# Tuning a minibinder against a RidA family protein

Our target was a RidA family protein from Actinomycetota. The site was a stretch of helices and loops offering hydrophobic side chains and exposed backbone.

Target sequence: MGQKASMTTHTRWLSFDTSQQLRRSGLLTRRETISVPGLKHGDLPIPVATKIDNFVFSSGIHPLDIDSGTIPEDPEHQVKLVFEHADTIVKTAGGTAEDIALMTFSITDDTIRPLVNDEWVRMFPDPTSWPARNSYIAELGFGMRIHIMMQAILPAT

Starting binder, 66 residues: MELTPEEEAILARLGFQVEFMGEFAKEAVKKGGKRAKEAIKAYKKLLKKAELILKILEQADEERQQ

Folding the sequences together gives this model.
Amino acid sequence: MGQKASMTTHTRWLSFDTSQQLRRSGLLTRRETISVPGLKHGDLPIPVATKIDNFVFSSGIHPLDIDSGTIPEDPEHQVKLVFEHADTIVKTAGGTAEDIALMTFSITDDTIRPLVNDEWVRMFPDPTSWPARNSYIAELGFGMRIHIMMQAILPAT
Amino acid sequence: MELTPEEEAILARLGFQVEFMGEFAKEAVKKGGKRAKEAIKAYKKLLKKAELILKILEQADEERQQ
Repeated sequence: MGQKASMTTHTRWLSFDTSQQLRRSGLLTRRETISVPGLKHGDLPIPVATKIDNFVFSSGIHPLDIDSGTIPEDPEHQVKLVFEHADTIVKTAGGTAEDIALMTFSITDDTIRPLVNDEWVRMFPDPTSWPARNSYIAELGFGMRIHIMMQAILPAT
Repeated sequence: MELTPEEEAILARLGFQVEFMGEFAKEAVKKGGKRAKEAIKAYKKLLKKAELILKILEQADEERQQ
């Protein structure tokens, strides 16, 4: 009559904790550098992005053509490249473009805006679920007509 | 094998990352050179991590069966 079975069969604090084991093994950390082959800020200590929990924050995303290692002169090509890189970064982190919450655009002048709009609607065709968007005019250097920053929120695990 | 909802989410994200990086490496190999070498190294690193995560998921299932 005096069996004490329920405590051991229904209590999660007595069971294997997978997330804790992953953290102890170094396979799950709160903050993790995101790296994309071919994308670098030279030899500077600047990651392509960082992921903290389920949040992703990119550094400056440059319109670098990773095949040539150069920034193309054509501004339309530059705009396509930064959108491509944002997509690659979020997928490397384990998400998709649907997880992008905010994109911030630094552009050299207003002639870049239509090019951004074209790629924006291509990546985000549903206007009921657009990310937040901000644009600024700036001098960028290195032949850049555009660079961007991106923030994403991945589904929680 | 039965996984908890948390473990299923971990496996799903891992599976997506492995698939994406595999396609990224396949495209990089078509281009050749340094890009291919860097992509293969990144893919290998991900696969090693994936193997360890899968072993932990197997361990969790084994513990629950005892």

The binder's first helix laid Arg13, Phe16, Gln17 and Phe20 against the target around Thr92 and Gly94, while its second helix covered the target's Leu22 and Leu27. All structures and outcomes here were model predictions, so experiments might tell a different story. Each mutant was compared with its parent, the best design up to that point.

## Phe24Tyr

When the binder carried Phe24Tyr, its predicted affinity rose. This first-helix ring still rested on the target's Val36, Pro37 and Thr88, but now also hydrogen-bonded to the Pro37 backbone. The hydroxyl probably anchored a ring that already fitted. This mutant became the parent.

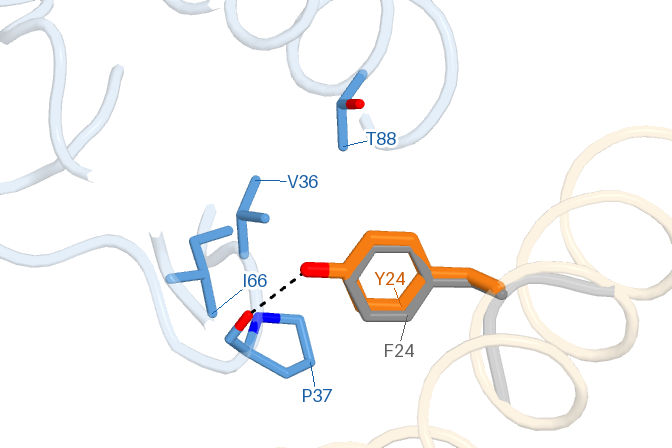
Phe24Tyr, with the old side chain gray, the new one orange, and target Val36, Pro37 and Thr88 blue. Only one of the repeated predictions is pictured each time, with dashes for its possible hydrogen bonds; the text counts only contacts that most of the models share.

## Arg35Tyr/Lys41Glu

Swapping in Arg35Tyr/Lys41Glu left a stronger predicted binder. In the binder's loop, arginine had touched target Ile66 and paired with Asp67. Tyrosine gave up that salt bridge but spread across Pro37, Gly38 and Ile66. Binder position 41 made no lasting contact either way, so the ring was the likelier cause, though untested alone. Both mutations were kept.

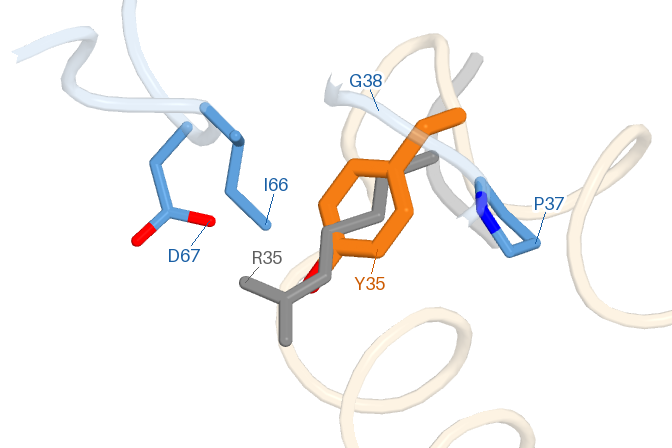
Arg35Tyr beside target Pro37, Gly38, Ile66 and Asp67.

## Glu6Ala/Ile10Arg/Glu38Gln

Relative to the parent, Glu6Ala/Ile10Arg/Glu38Gln made the modelled interaction far weaker. Binder Glu6 had hydrogen-bonded to target Ser19, Ile10 had grazed target Leu22, and Glu38 had bonded to the target's Gly38 backbone. The mutant could not be placed reliably, leaving the cause unclear, and the parent stayed.

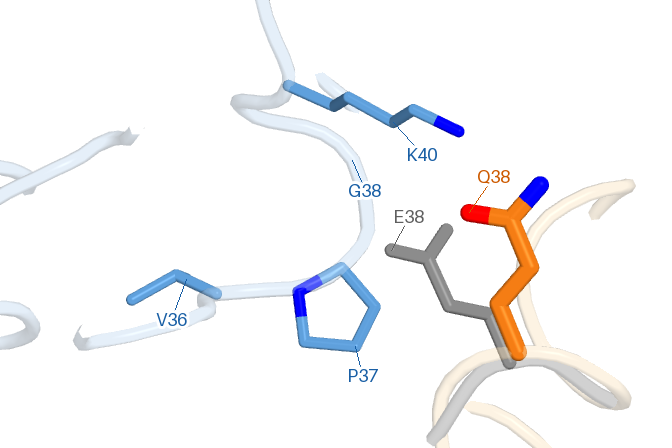
Glu38Gln near target Pro37, Gly38 and Lys40.

## Glu7Pro/Tyr35Arg

With Glu7Pro/Tyr35Arg, computed affinity fell sharply, and no dependable binding arrangement emerged. Binder Glu7 had hydrogen-bonded to target Thr18. Proline cannot make that side-chain bond and may have disturbed the first helix, while the reversion removed the loop's ring from target Pro37. Neither was kept.

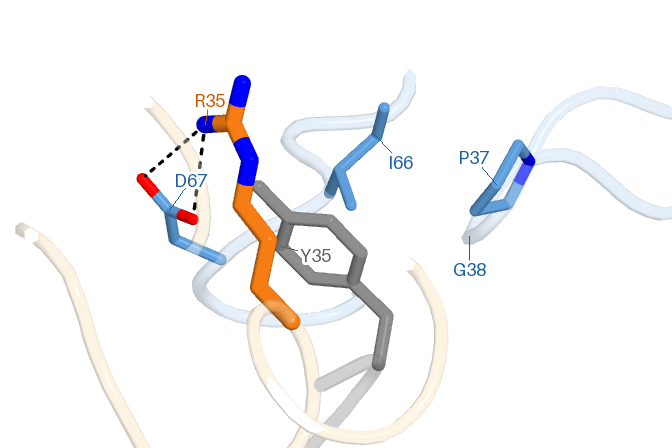
Tyr35Arg beside target Pro37, Ile66 and Asp67.

## Glu38Gly/Ile56Thr

Introducing Glu38Gly/Ile56Thr left a far weaker predicted binder, which was discarded. Its placement was uncertain. Glycine removed a side chain bonded to target Gly38 and may have loosened the second helix; threonine brought polarity where isoleucine had met the target's Phe16, Gln21 and Leu22.

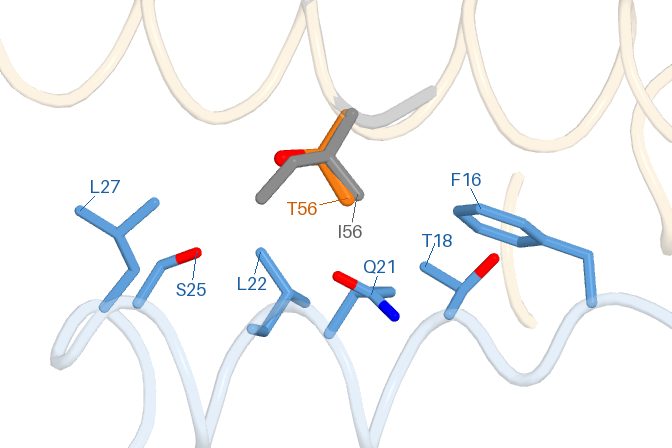
Ile56Thr, overlaid on the parent's pose, near target Phe16, Gln21 and Leu22.

## Tyr24Leu/Gln59Glu

Compared with the parent, Tyr24Leu/Gln59Glu made the computed interaction much weaker. Leucine, apparently too short, lost tyrosine's packing and its bond to target Pro37, and binder Tyr35 also left that proline. Glu59 only brushed the target's Phe16, where glutamine had rested. The parent was retained.

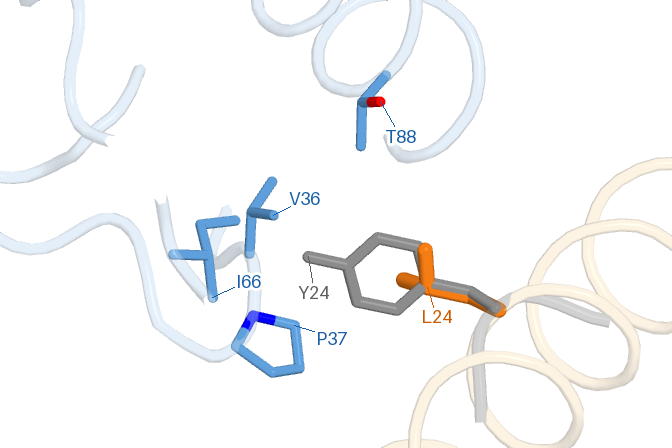
Tyr24Leu with target Val36, Pro37 and Thr88.

## Glu6Ser/Ala42Val/Ala60Phe

When the binder carried Glu6Ser/Ala42Val/Ala60Phe, its expected affinity rose. Position 6 switched its hydrogen bond from target Ser19 to Thr18, Val42 stayed on target Pro37, and position 60 moved from target Phe16 to Gln21 and Leu22. Binder Met21 also gained target Pro37 and Thr92. Fuller hydrophobic packing plausibly outweighed losses elsewhere, though no mutation could take individual credit. All three went forward.

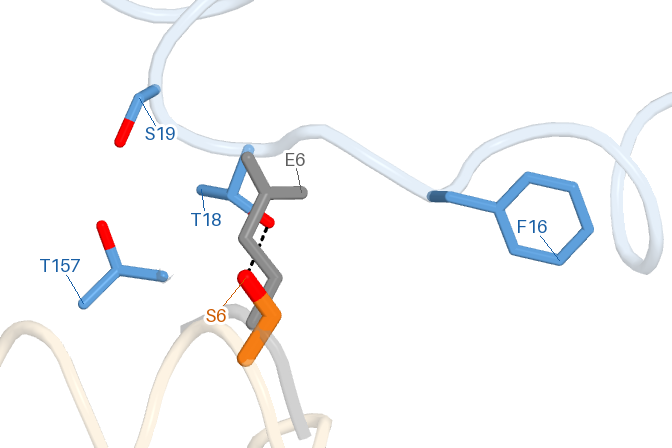
Glu6Ser near target Thr18, Ser19 and Thr157.

## Glu51Lys

Swapping in Glu51Lys left a much weaker binder in the model, and it was dropped. Neither side chain at this second-helix position steadily touched the target. Yet the binder shifted: its Ile10 traded target Leu22 for Leu28, and its Gln17 lost a bond to target Ala93. The charge reversal may have acted indirectly; local contacts offered no explanation.

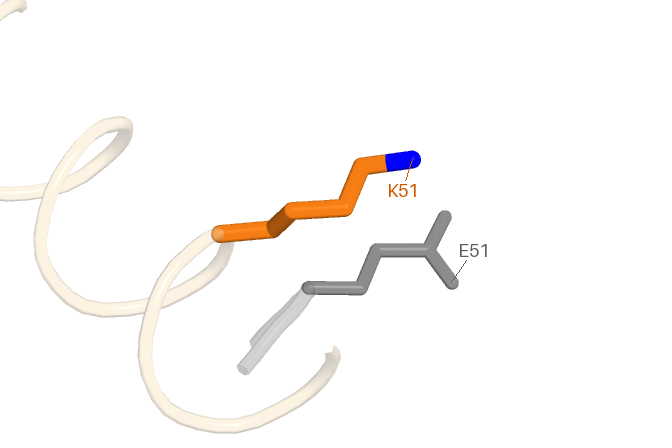
Glu51Lys, with no target residue close enough to draw.

## Leu52Lys/Glu58Lys

Relative to the parent, Leu52Lys/Glu58Lys made the predicted interaction stronger. Lys52 lay against target Leu27 as leucine had, something lysine's long hydrocarbon stem allows. Binder position 58 remained without a steady partner. The contacts did not explain the gain, but this mutant became the parent.

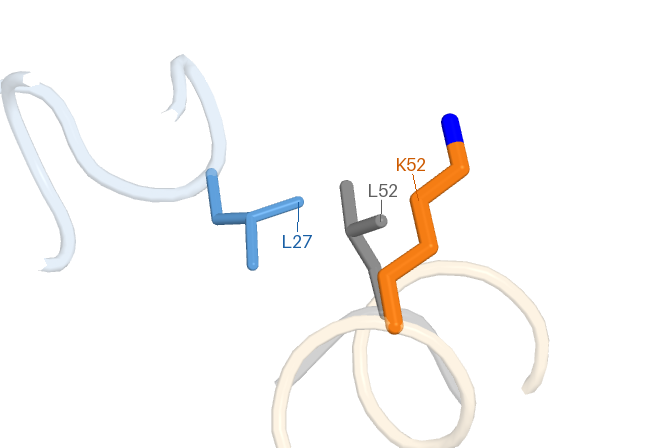
Leu52Lys beside target Leu27.

## Gln17Thr/Ile56Val/Phe60Ser

With Gln17Thr/Ile56Val/Phe60Ser, modelled affinity fell. Binder Gln17 had hydrogen-bonded to the backbone of target Thr92 and Ala93, which threonine seemed too short to do. Val56 kept target Leu22 but lost Leu27, and Ser60 exchanged packing against target Gln21 for a bond to Thr18. None was kept.

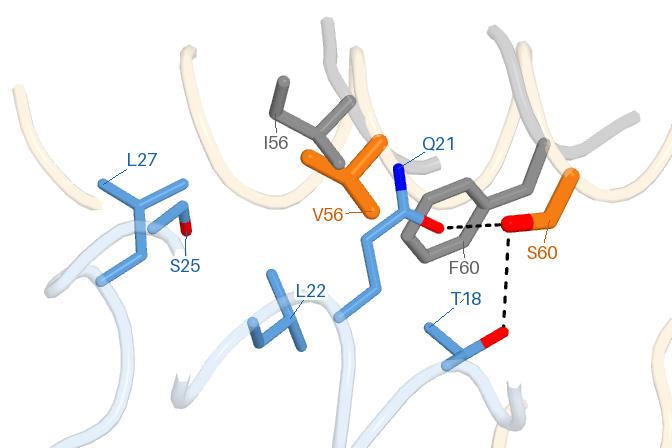
Ile56Val/Phe60Ser near target Thr18, Gln21, Leu22 and Leu27.

## Phe16Arg/Phe20Thr

Introducing Phe16Arg/Phe20Thr left a far weaker predicted binder, so the parent stayed. Arg16 bonded to the target's Gly94 backbone but lost Lys91, and Thr20 lost target Thr88. The binder's bonds to target Ala93 and Pro37 also disappeared. New polar contacts apparently could not replace the two rings.

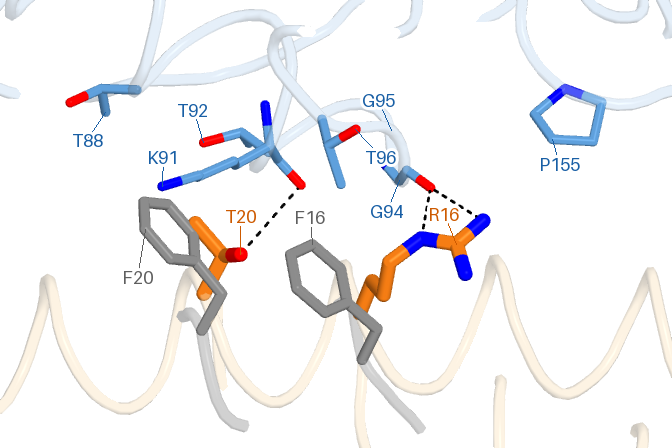
Phe16Arg/Phe20Thr with target Thr88, Lys91, Thr92 and Gly94.

## Ala39Tyr/Ile56Arg

Against the parent, Ala39Tyr/Ile56Arg made the computed interaction far weaker. Arg56 still touched target Leu22 and Leu27, but brought charge to a greasy patch. Tyr39 added target Val36 and Gly38 to alanine's Pro37 contact, while binder Tyr24 lost its hold on that proline, suggesting crowding. Both were rejected.

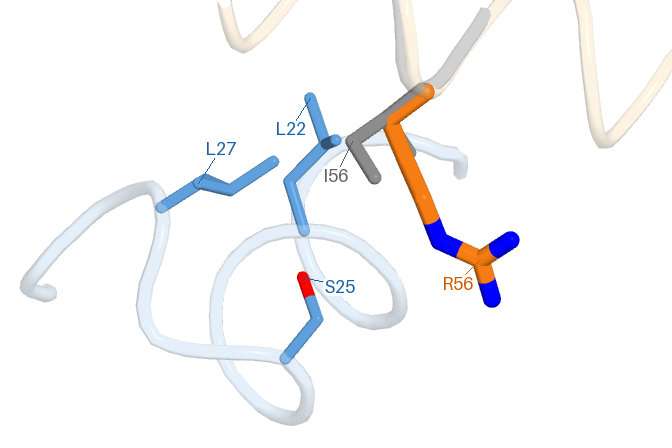
Ile56Arg near target Leu22, Ser25 and Leu27.

## Arg13Lys/Phe16Val

When the binder carried Arg13Lys/Phe16Val, predicted affinity fell steeply. Lysine preserved arginine's bond to the target's Pro155 backbone but left Gly94 and Leu154 for Pro155 and Thr157. Valine kept target Gly94 and lost Lys91. Conserving charge and hydrophobicity seemed insufficient without shape, and the parent stood.

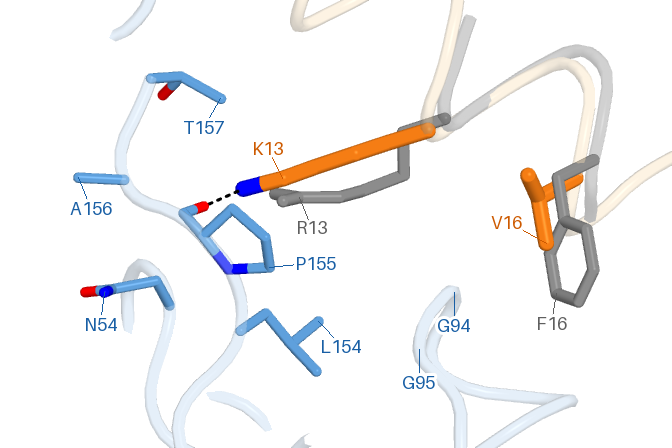
Arg13Lys/Phe16Val with target Gly94, Leu154, Pro155 and Thr157.

## Gln17His/Glu38Thr

Swapping in Gln17His/Glu38Thr left a much weaker modelled binder, with no trustworthy placement. Both original side chains had bonded to target backbone, glutamine at Thr92 and Ala93, glutamate at Gly38. Their replacements may have lacked the necessary geometry, and were dropped.

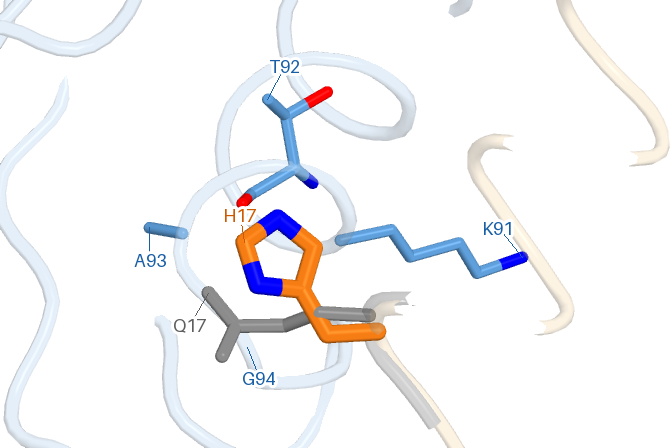
Gln17His beside target Thr92, Ala93 and Gly94.

## Phe20Ile/Ile56Ala

Relative to the parent, Phe20Ile/Ile56Ala made the predicted interaction far weaker. Ile20 retained only target Thr92, and Ala56 scarcely reached target Leu22 and Leu27. Binder Arg13 gained a salt bridge to target Glu32, apparently too little to offset the lost packing. The parent remained.

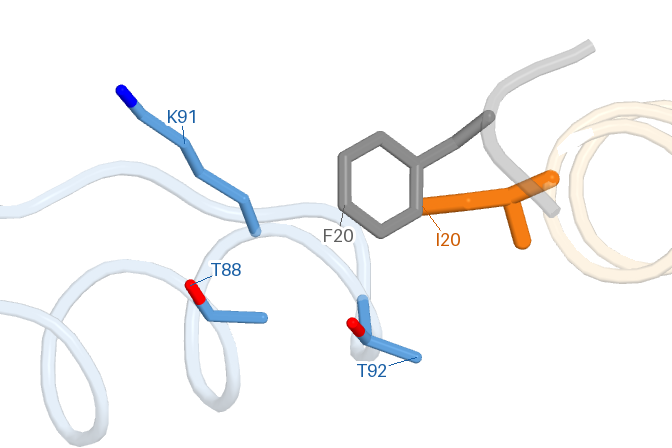
Phe20Ile with target Thr88, Lys91 and Thr92.

## Glu38Arg/Lys49Glu

With Glu38Arg/Lys49Glu, expected affinity fell greatly, and the binder's position became uncertain. Its Lys49 had paired with target Glu32, and its Glu38 had bonded to the target loop carrying Lys40. Either reversal could have brought like charges together. Neither went forward.

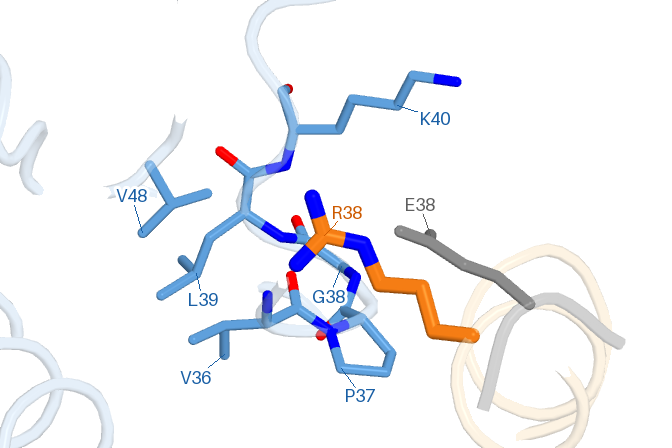
Glu38Arg, overlaid on the parent's pose, near target Pro37, Gly38 and Lys40.

## Tyr24Met/Lys55Gln

Introducing Tyr24Met/Lys55Gln left a weaker predicted binder, which was set aside. Methionine touched target Pro37 but lost tyrosine's hydrogen bond and its packing against Val36 and Thr88. Binder position 55 had no stable contact before or after, making the missing tyrosine the likelier cause.

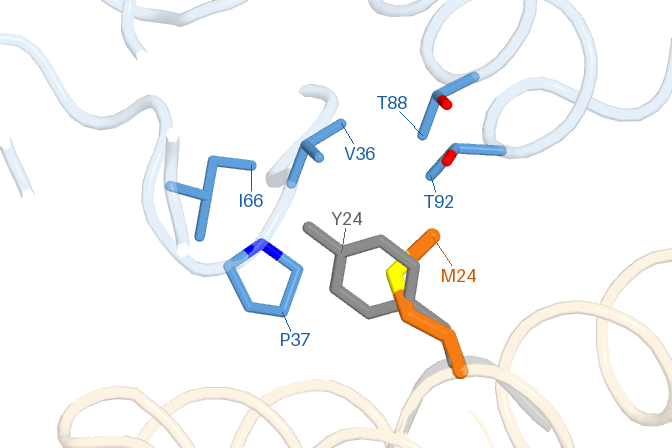
Tyr24Met near target Val36, Pro37 and Thr88.

## What the predictions favored

The best design, predicted to bind far better than the start, carried Glu6Ser/Phe24Tyr/Arg35Tyr/Lys41Glu/Ala42Val/Leu52Lys/Glu58Lys/Ala60Phe.

Final sequence: MELTPSEEAILARLGFQVEFMGEYAKEAVKKGGKYAKEAIEVYKKLLKKAEKILKILKQFDEERQQ

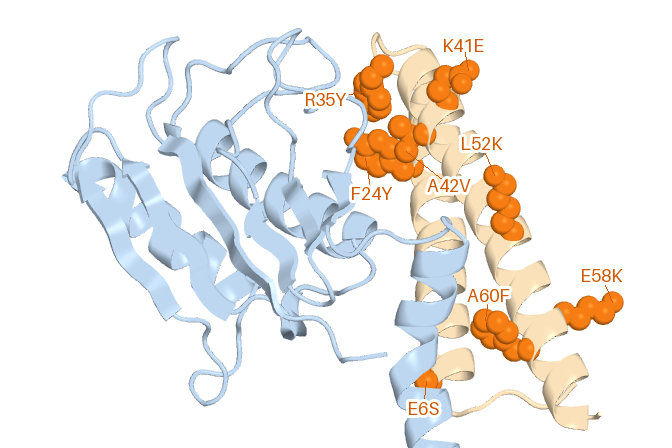
The final complex, with the target pale blue, the binder pale orange, and side chains that differ from the start as orange spheres.

So what did this target want? Around its Pro37, the predictions favored tyrosine at binder position 24, the only gain isolated by a single mutation. The other preferences were inferred from combined mutations: a ring at binder position 35, glutamate at 38, and compact side chains at 39 and 42.

Along the binder's first helix, they favored arginine at 13, phenylalanines at 16 and 20, and glutamine at 17 to reach target backbone. Along the second, they favored lysine at 49 opposite target Glu32, isoleucine at 56 over the target's leucines, and phenylalanine at 60.

The things to avoid, by these predictions, were shrinking those packing residues, crowding the binder's Tyr24, giving up bonds to target backbone, and reversing charge at binder positions 38 and 49 together, or at 51, even though that residue made no steady contact.